Student: A phenylalanine on one of the target's loops stands out at this site, with aromatic and aliphatic binder side chains gathered around it. The target is a nitroreductase domain-containing protein from Prevotella, and the binder is a 92-residue helical miniprotein.

Target: MSDIRTPFKKLVNKYKISINTDSTGILLLSHDAVKRSETAEFRQFSQMRFSVRDFGKEPISKDKLEDAFKLCERKPSACNRQSWRLHVYTEREQIDKICKLQLGCKGFSEDFQGVILLCADIRCYAFQEMNQYFFDGGIYAMNLLYALQANDIASIPLTMGHKTAHLNHIKRVMQIPANEQPILLVGYGSFKDRWKVAASKRNRWQSYVSWNS

Starting binder: GSKLERIRQILLKNAPRALEGDALLDLFDEVAAIVKEALEEKAEADGDLSEQDIDDKADKVQKMTLFFAAKKQSDKEALALADEIANIVLGR

How do they meet?

Tutor: Every structure and outcome here reflects a model's prediction, not an experiment. That phenylalanine is Phe127, which forms a hydrophobic patch with Ile122, Tyr125, Met130 and Tyr133. The binder's third helix covers it, while the second faces Asn168, Arg172 and Ala178. All residues we number above 100 belong to the target, and the rest to the binder. Each variant is built on and compared with the template, the leading design at that point.

Student: Take p.Gly21Ala, p.Phe67Glu and p.Leu81Val. Gly21, in a loop, grazes Ala178. Phe67, on helix 3, touches Ile122, Tyr125, Phe127, Met130 and Tyr133, and Leu81, on helix 4, meets Phe127. What happens?

Tutor: Computed binding goes down sharply, and the model cannot place the binder reliably. A carboxylate in the middle of the hydrophobic patch is a likely cause, though the other changes may contribute.

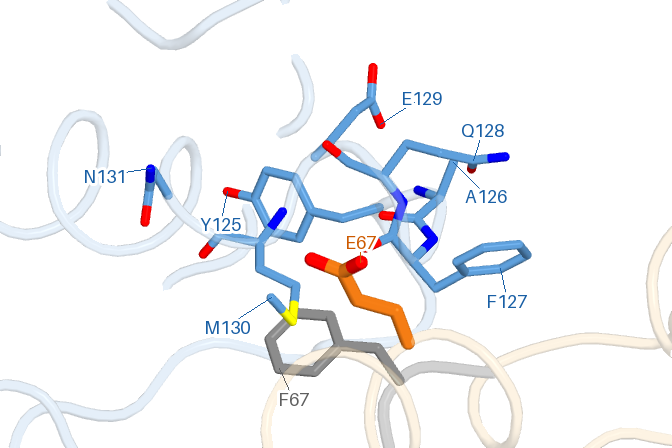
The change p.Phe67Glu, overlaid on the template's pose near Tyr125, Phe127 and Met130, with the old side chain gray, the new one orange and target residues blue. Here and below, any dashes link polar atoms that lie close in one sampled model; some don't hold up in repeat predictions, and the text doesn't count them.

Student: What about p.Gly21Gln, p.Lys71Arg and p.Glu84Asp? Lys71, in the loop after helix 3, hydrogen-bonds to the Tyr125 backbone, and Glu84 just brushes Phe127.

Tutor: These are expected to hurt. Gln21 reaches Pro177, Ala178 and the Ile176 backbone, but Arg71 loses the hydrogen bond and Asp84 has no lasting contact. The salt bridge between Asp26 and Arg172 also disappears, so the gains apparently fail to cover the losses.

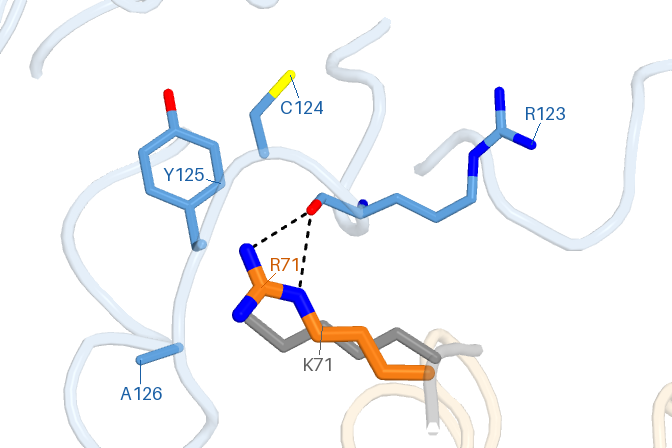
The change p.Lys71Arg beside Arg123, Tyr125 and Ala126.

Student: And p.Met64Asp with p.Glu77Tyr? Met64 lies against Met130, while Glu77 only skims Phe127.

Tutor: Computed binding goes down, with no dependable pose to inspect. Aspartate is a poor partner for methionine, which may explain it, but the tyrosine's part is unknown.

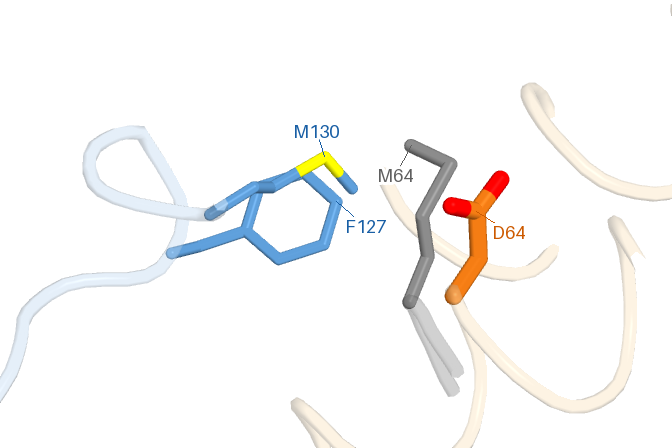
The change p.Met64Asp with Phe127 and Met130.

Student: Consider p.Leu25Lys and p.Asp75Gly. Leu25, on helix 2, rests against Asn168, Arg172 and Ala178. Asp75 has no regular partner on the target.

Tutor: The pair is expected to hurt. Lys25 puts a positive charge near Arg172, and both Asp26 and Asp29 lose their salt bridges to that arginine. Repulsion and lost packing are plausible reasons, although glycine could also loosen helix 4.

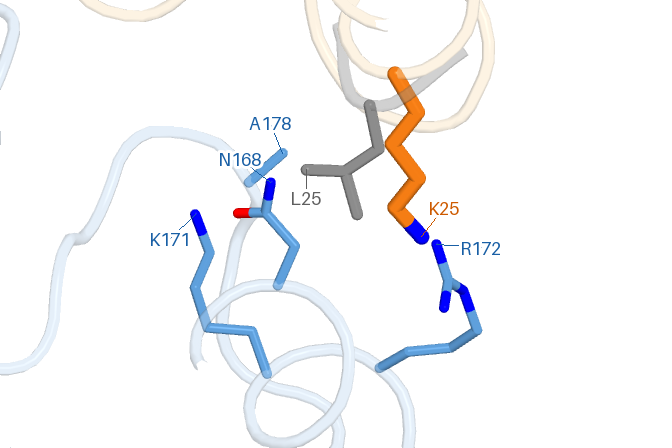
The change p.Leu25Lys among Asn168, Lys171, Arg172 and Ala178.

Student: How do p.Asp59Asn, p.Lys71Ile and p.Gln73Ala fare? Asp59, on helix 3, touches Lys163 and hydrogen-bonds to Thr164's side chain and backbone. Lys71 holds the Tyr125 backbone, and Gln73 grazes Phe127.

Tutor: Down goes computed binding. Asn59 keeps the bond to Thr164's backbone but not to its side chain. Ile71 reaches Phe127 but cannot hydrogen-bond through its side chain, and Ala73 falls out of contact. New salt bridges form elsewhere, yet they seem not to make up for the lost polar anchors.

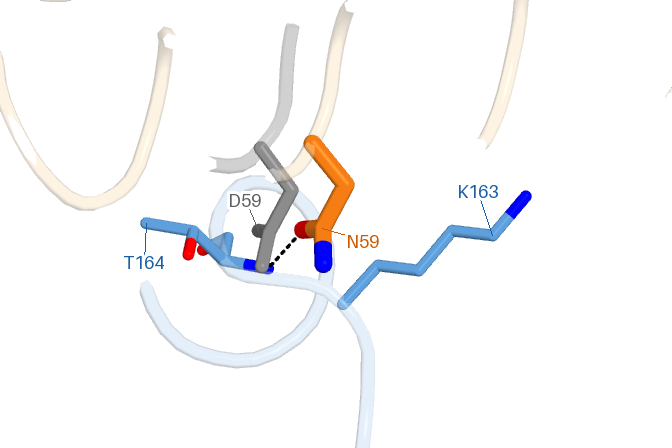
The change p.Asp59Asn next to Lys163 and Thr164.

Student: What of p.Gly21Trp and p.Leu66Tyr? Gly21 hardly meets Ala178, and Leu66, on helix 3, leans on Ile122.

Tutor: Together they are expected to hurt. Trp21 contacts Asn168, Lys171 and Ala178. Tyr66 keeps Ile122, reaches Gln181, and hydrogen-bonds to Lys171 and the backbones of Ala178 and Glu180. However, Leu24 loses Ala178 and Asn179, and Leu25 loses Asn168. The rings may be pushing helix 2 aside, so added contacts need not mean a better fit.

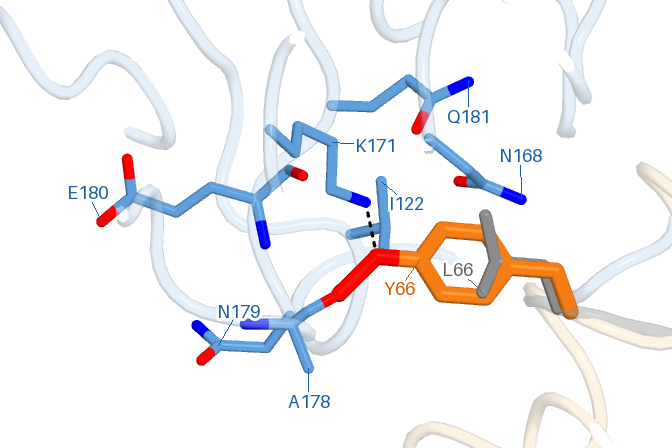
The change p.Leu66Tyr with Ile122, Lys171, Ala178, Glu180 and Gln181.

Student: Now p.Arg8Lys, p.Asp22Glu and p.Ala80Glu, on helices 1, 2 and 4. None of the old residues has a consistent target contact.

Tutor: Computed binding goes up, and this becomes the template. Glu22 forms a salt bridge with Arg172, Glu80 hydrogen-bonds to Gln128, and Lys8 stays clear of the target. Glutamate's length probably brings polar partners at the rim within reach, though no single change can take the credit.

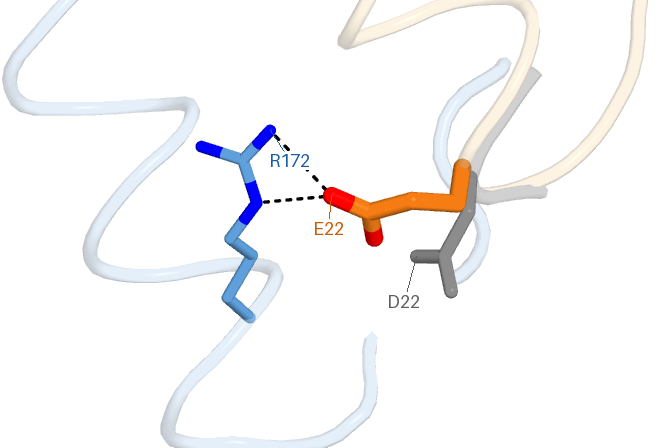
The change p.Asp22Glu beside Arg172.

Student: Suppose we make p.Leu24Ala, p.Asp26Asn and p.Phe67Leu. Leu24 touches Ala178 and Asn179, Asp26 now only brushes Arg172, and Phe67 spans the hydrophobic patch.

Tutor: That is expected to hurt badly, and the binder's placement becomes uncertain. Leucine may be too small to stand in for the ring at 67, but the variant also trims Leu24 and removes a negative charge near Arg172.

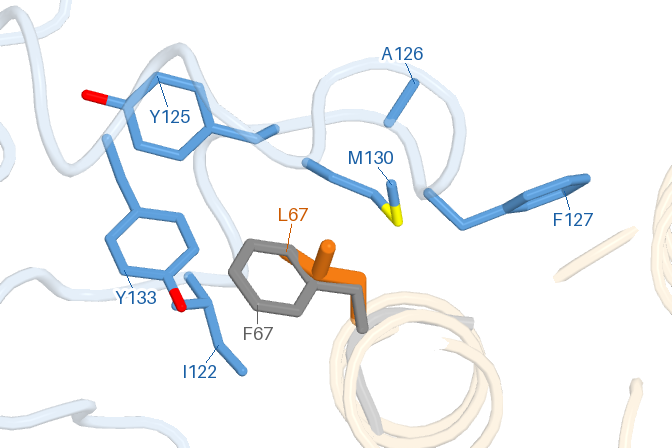
The change p.Phe67Leu with Ile122, Tyr125, Phe127, Met130 and Tyr133.

Student: What does p.Gly21Met do alone, given glycine's faint contact with Ala178?

Tutor: It sends computed binding steeply down. Met21 settles against Ala178, while Leu25 loses that residue and Phe28 loses Thr164 and Ala165. Every variant replacing Gly21 has fared worse, and this one isolates the position. Perhaps a side chain displaces helix 2, or the loop needs a backbone shape that glycine adopts most easily.

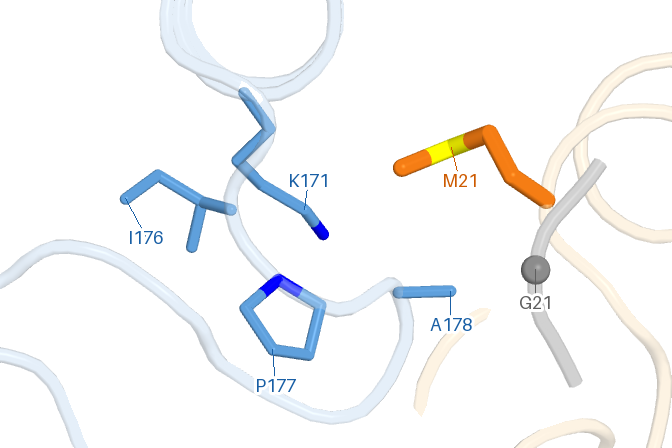
The change p.Gly21Met near Lys171, Ile176, Pro177 and Ala178.

Student: And p.Gln62Asn? Gln62, on helix 3, makes no persistent contact with the target.

Tutor: This one is expected to help, and it joins the template. Asn62 has no persistent contact here either, so the contacts do not explain the gain.

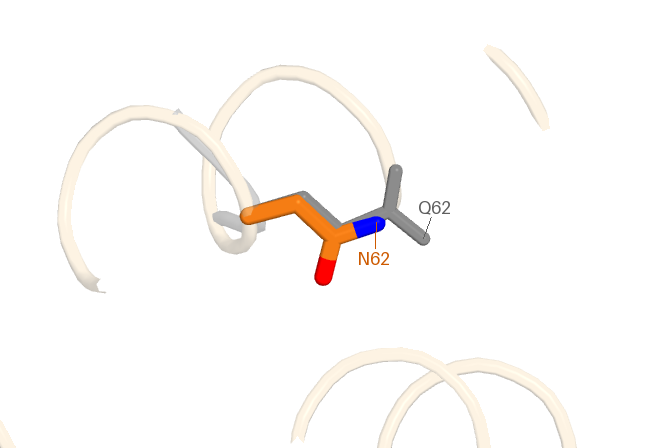
The change p.Gln62Asn, with no target residue close enough to draw.

Student: How about p.Asp29Glu with p.Glu77Lys? Asp29, on helix 2, forms a salt bridge with Arg172, and Glu77 skims Phe127.

Tutor: Computed binding goes down. Glu29 keeps the salt bridge, Lys77 lies against Phe127, and Leu24 loses Asn179. Those small shifts offer no clear explanation.

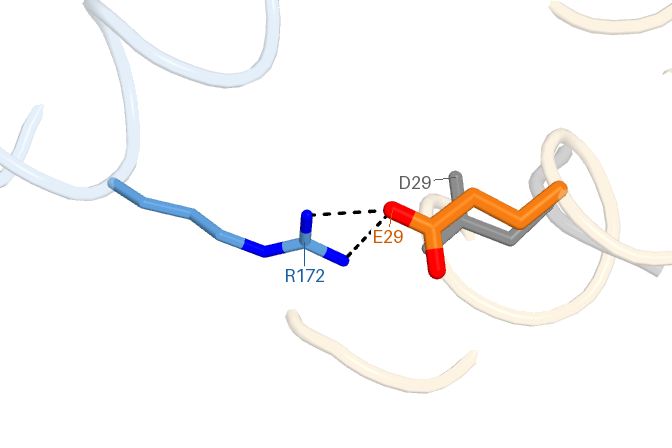
The change p.Asp29Glu beside Arg172.

Student: Take p.Leu66Asn and p.Leu81Val, where the leucines touch Ile122 and Phe127, respectively.

Tutor: They are expected to hurt. Asn66 trades Ile122 for a hydrogen bond to Asn168. Val81 still meets Phe127, but Phe68 loses it and Phe67 loses Tyr125. The smaller side chains may support the aromatic cluster less well.

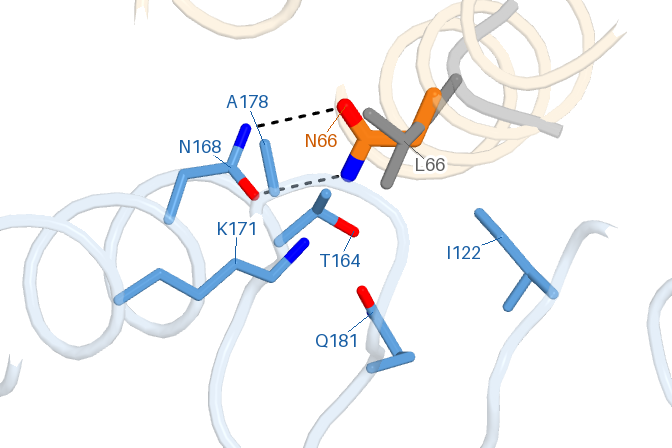
The change p.Leu66Asn with Ile122, Thr164 and Asn168.

Student: What about p.Phe28Ala with p.Asp29Glu? Phe28 rests on Thr164 and Ala165, and Asp29 pairs with Arg172.

Tutor: Here computed binding goes up, and both changes enter the template. Ala28 leaves the interface, while Glu29 keeps Arg172 and adds a hydrogen bond to Asn168. Asp59 gains a bond to the Ala165 backbone, although Leu66 loses Ile122. Removing the ring may let these polar groups approach more closely. Glu29 also appeared in a variant that fared worse, so its value may depend on the accompanying change.

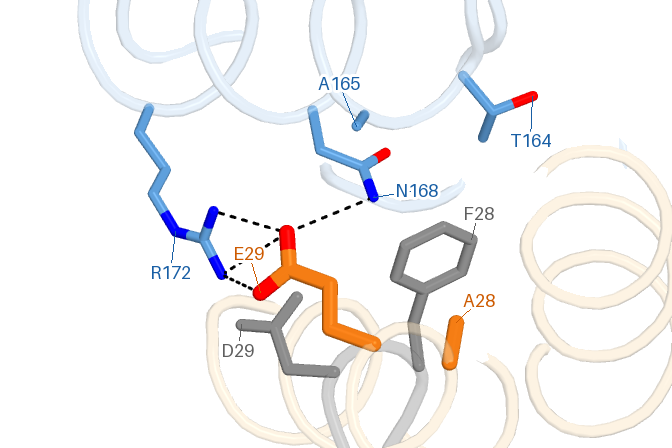
The changes p.Phe28Ala and p.Asp29Glu with Thr164, Ala165, Asn168 and Arg172.

Student: Consider p.Lys63Gln. In this template Lys63, on helix 3, touches Met130, Tyr133 and Thr164, and hydrogen-bonds to Tyr133.

Tutor: Computed binding holds about level, so the template stays. Gln63 keeps Met130, Thr164 and the Tyr133 hydrogen bond, though Asp59 loses its bond to Thr164's side chain. Reach and a polar tip seem to matter more than charge at 63.

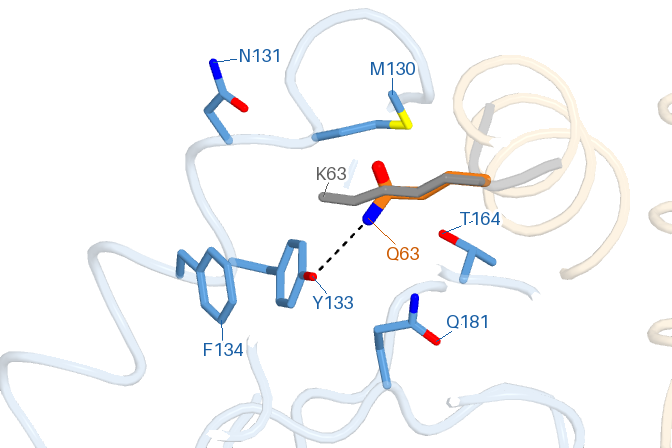
The change p.Lys63Gln among Met130, Tyr133 and Thr164.

Student: And if p.Lys63Gln comes with p.Gly1Ser and p.Asn87Asp? Neither Gly1 nor Asn87 engages the target.

Tutor: Again, it is expected to make little difference, and the template is kept. Gln63 behaves as before, while Ser1 and Asp87 remain out of contact, which probably explains their lack of effect.

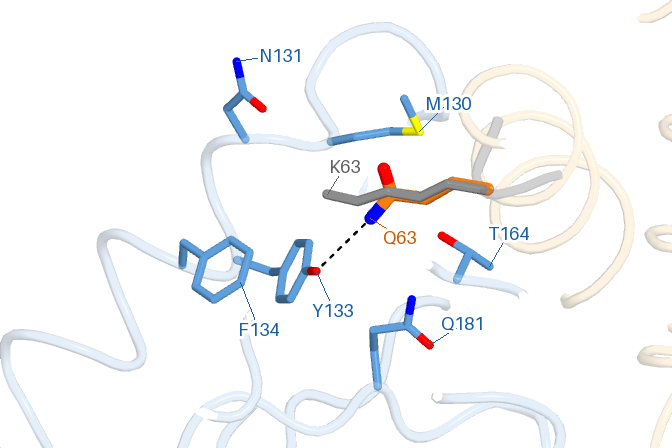
The change p.Lys63Gln in this variant, with Met130, Tyr133 and Thr164.

Student: What about p.Leu25Val with p.Lys63Val? Leu25 meets Asn168, Arg172 and Ala178, and Lys63 meets Met130, Tyr133 and Thr164.

Tutor: Computed binding goes down a long way. Val25 retains only Asn168, and Val63 loses Tyr133. Hydrogen bonds from Glu29 and Asn62 to Asn168 vanish, as does the one from Asp59 to Ala165. Valine is short and suits helices poorly, so either change could be responsible.

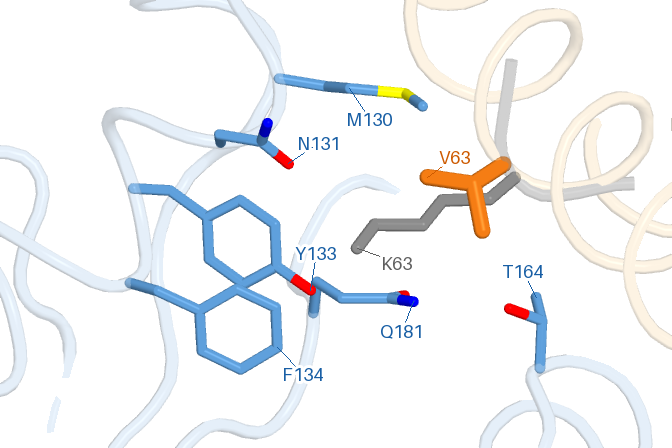
The change p.Lys63Val with Met130, Tyr133 and Thr164.

Student: Which design comes out best overall?

Tutor: The template carrying p.Arg8Lys, p.Asp22Glu, p.Phe28Ala, p.Asp29Glu, p.Gln62Asn and p.Ala80Glu. Its predicted binding is far better than the starting design's, and the model is confident of its interface.

Final binder: GSKLERIKQILLKNAPRALEGEALLDLAEEVAAIVKEALEEKAEADGDLSEQDIDDKADKVNKMTLFFAAKKQSDKEALELADEIANIVLGR

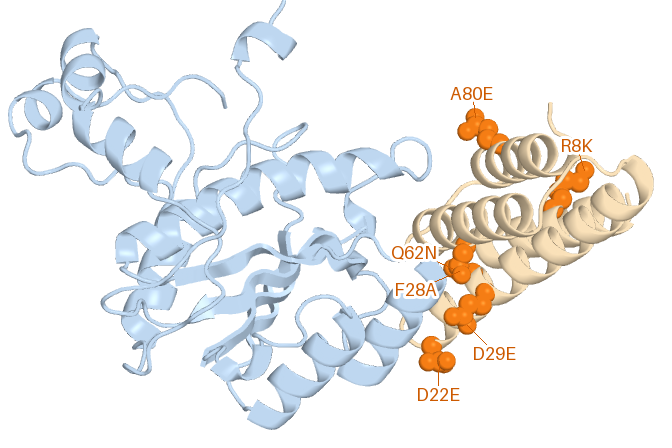
The whole final complex, with the target pale blue, the binder pale orange and side chains that differ from the start as orange spheres.

Student: So what does this target want from a binder?

Tutor: The predictions favor a hydrophobic center, with Phe67 across the patch and Met64, Phe68, Ala70 and Leu81 around it. On helix 2 they favor leucines at 24 and 25 against Ala178, acidic residues at 22, 26 and 29 around Arg172, and a small residue at 28 alongside Glu29.

Polar anchors complete the modelled interface: Asp59 to Thr164 and Ala165, Asn62 to Asn168, Lys71 to the Arg123 and Tyr125 backbones, and Glu80 to Gln128. Position 63 suits a long side chain that can hydrogen-bond to Tyr133, either lysine or glutamine.

The predictions argue for keeping Gly21 and Leu66, and against acids in the hydrophobic patch, positive charge beside Arg172, or shorter side chains at 24, 25, 63 and 67. Apart from Gly21, those cautions rest on combined changes, so they are less certain.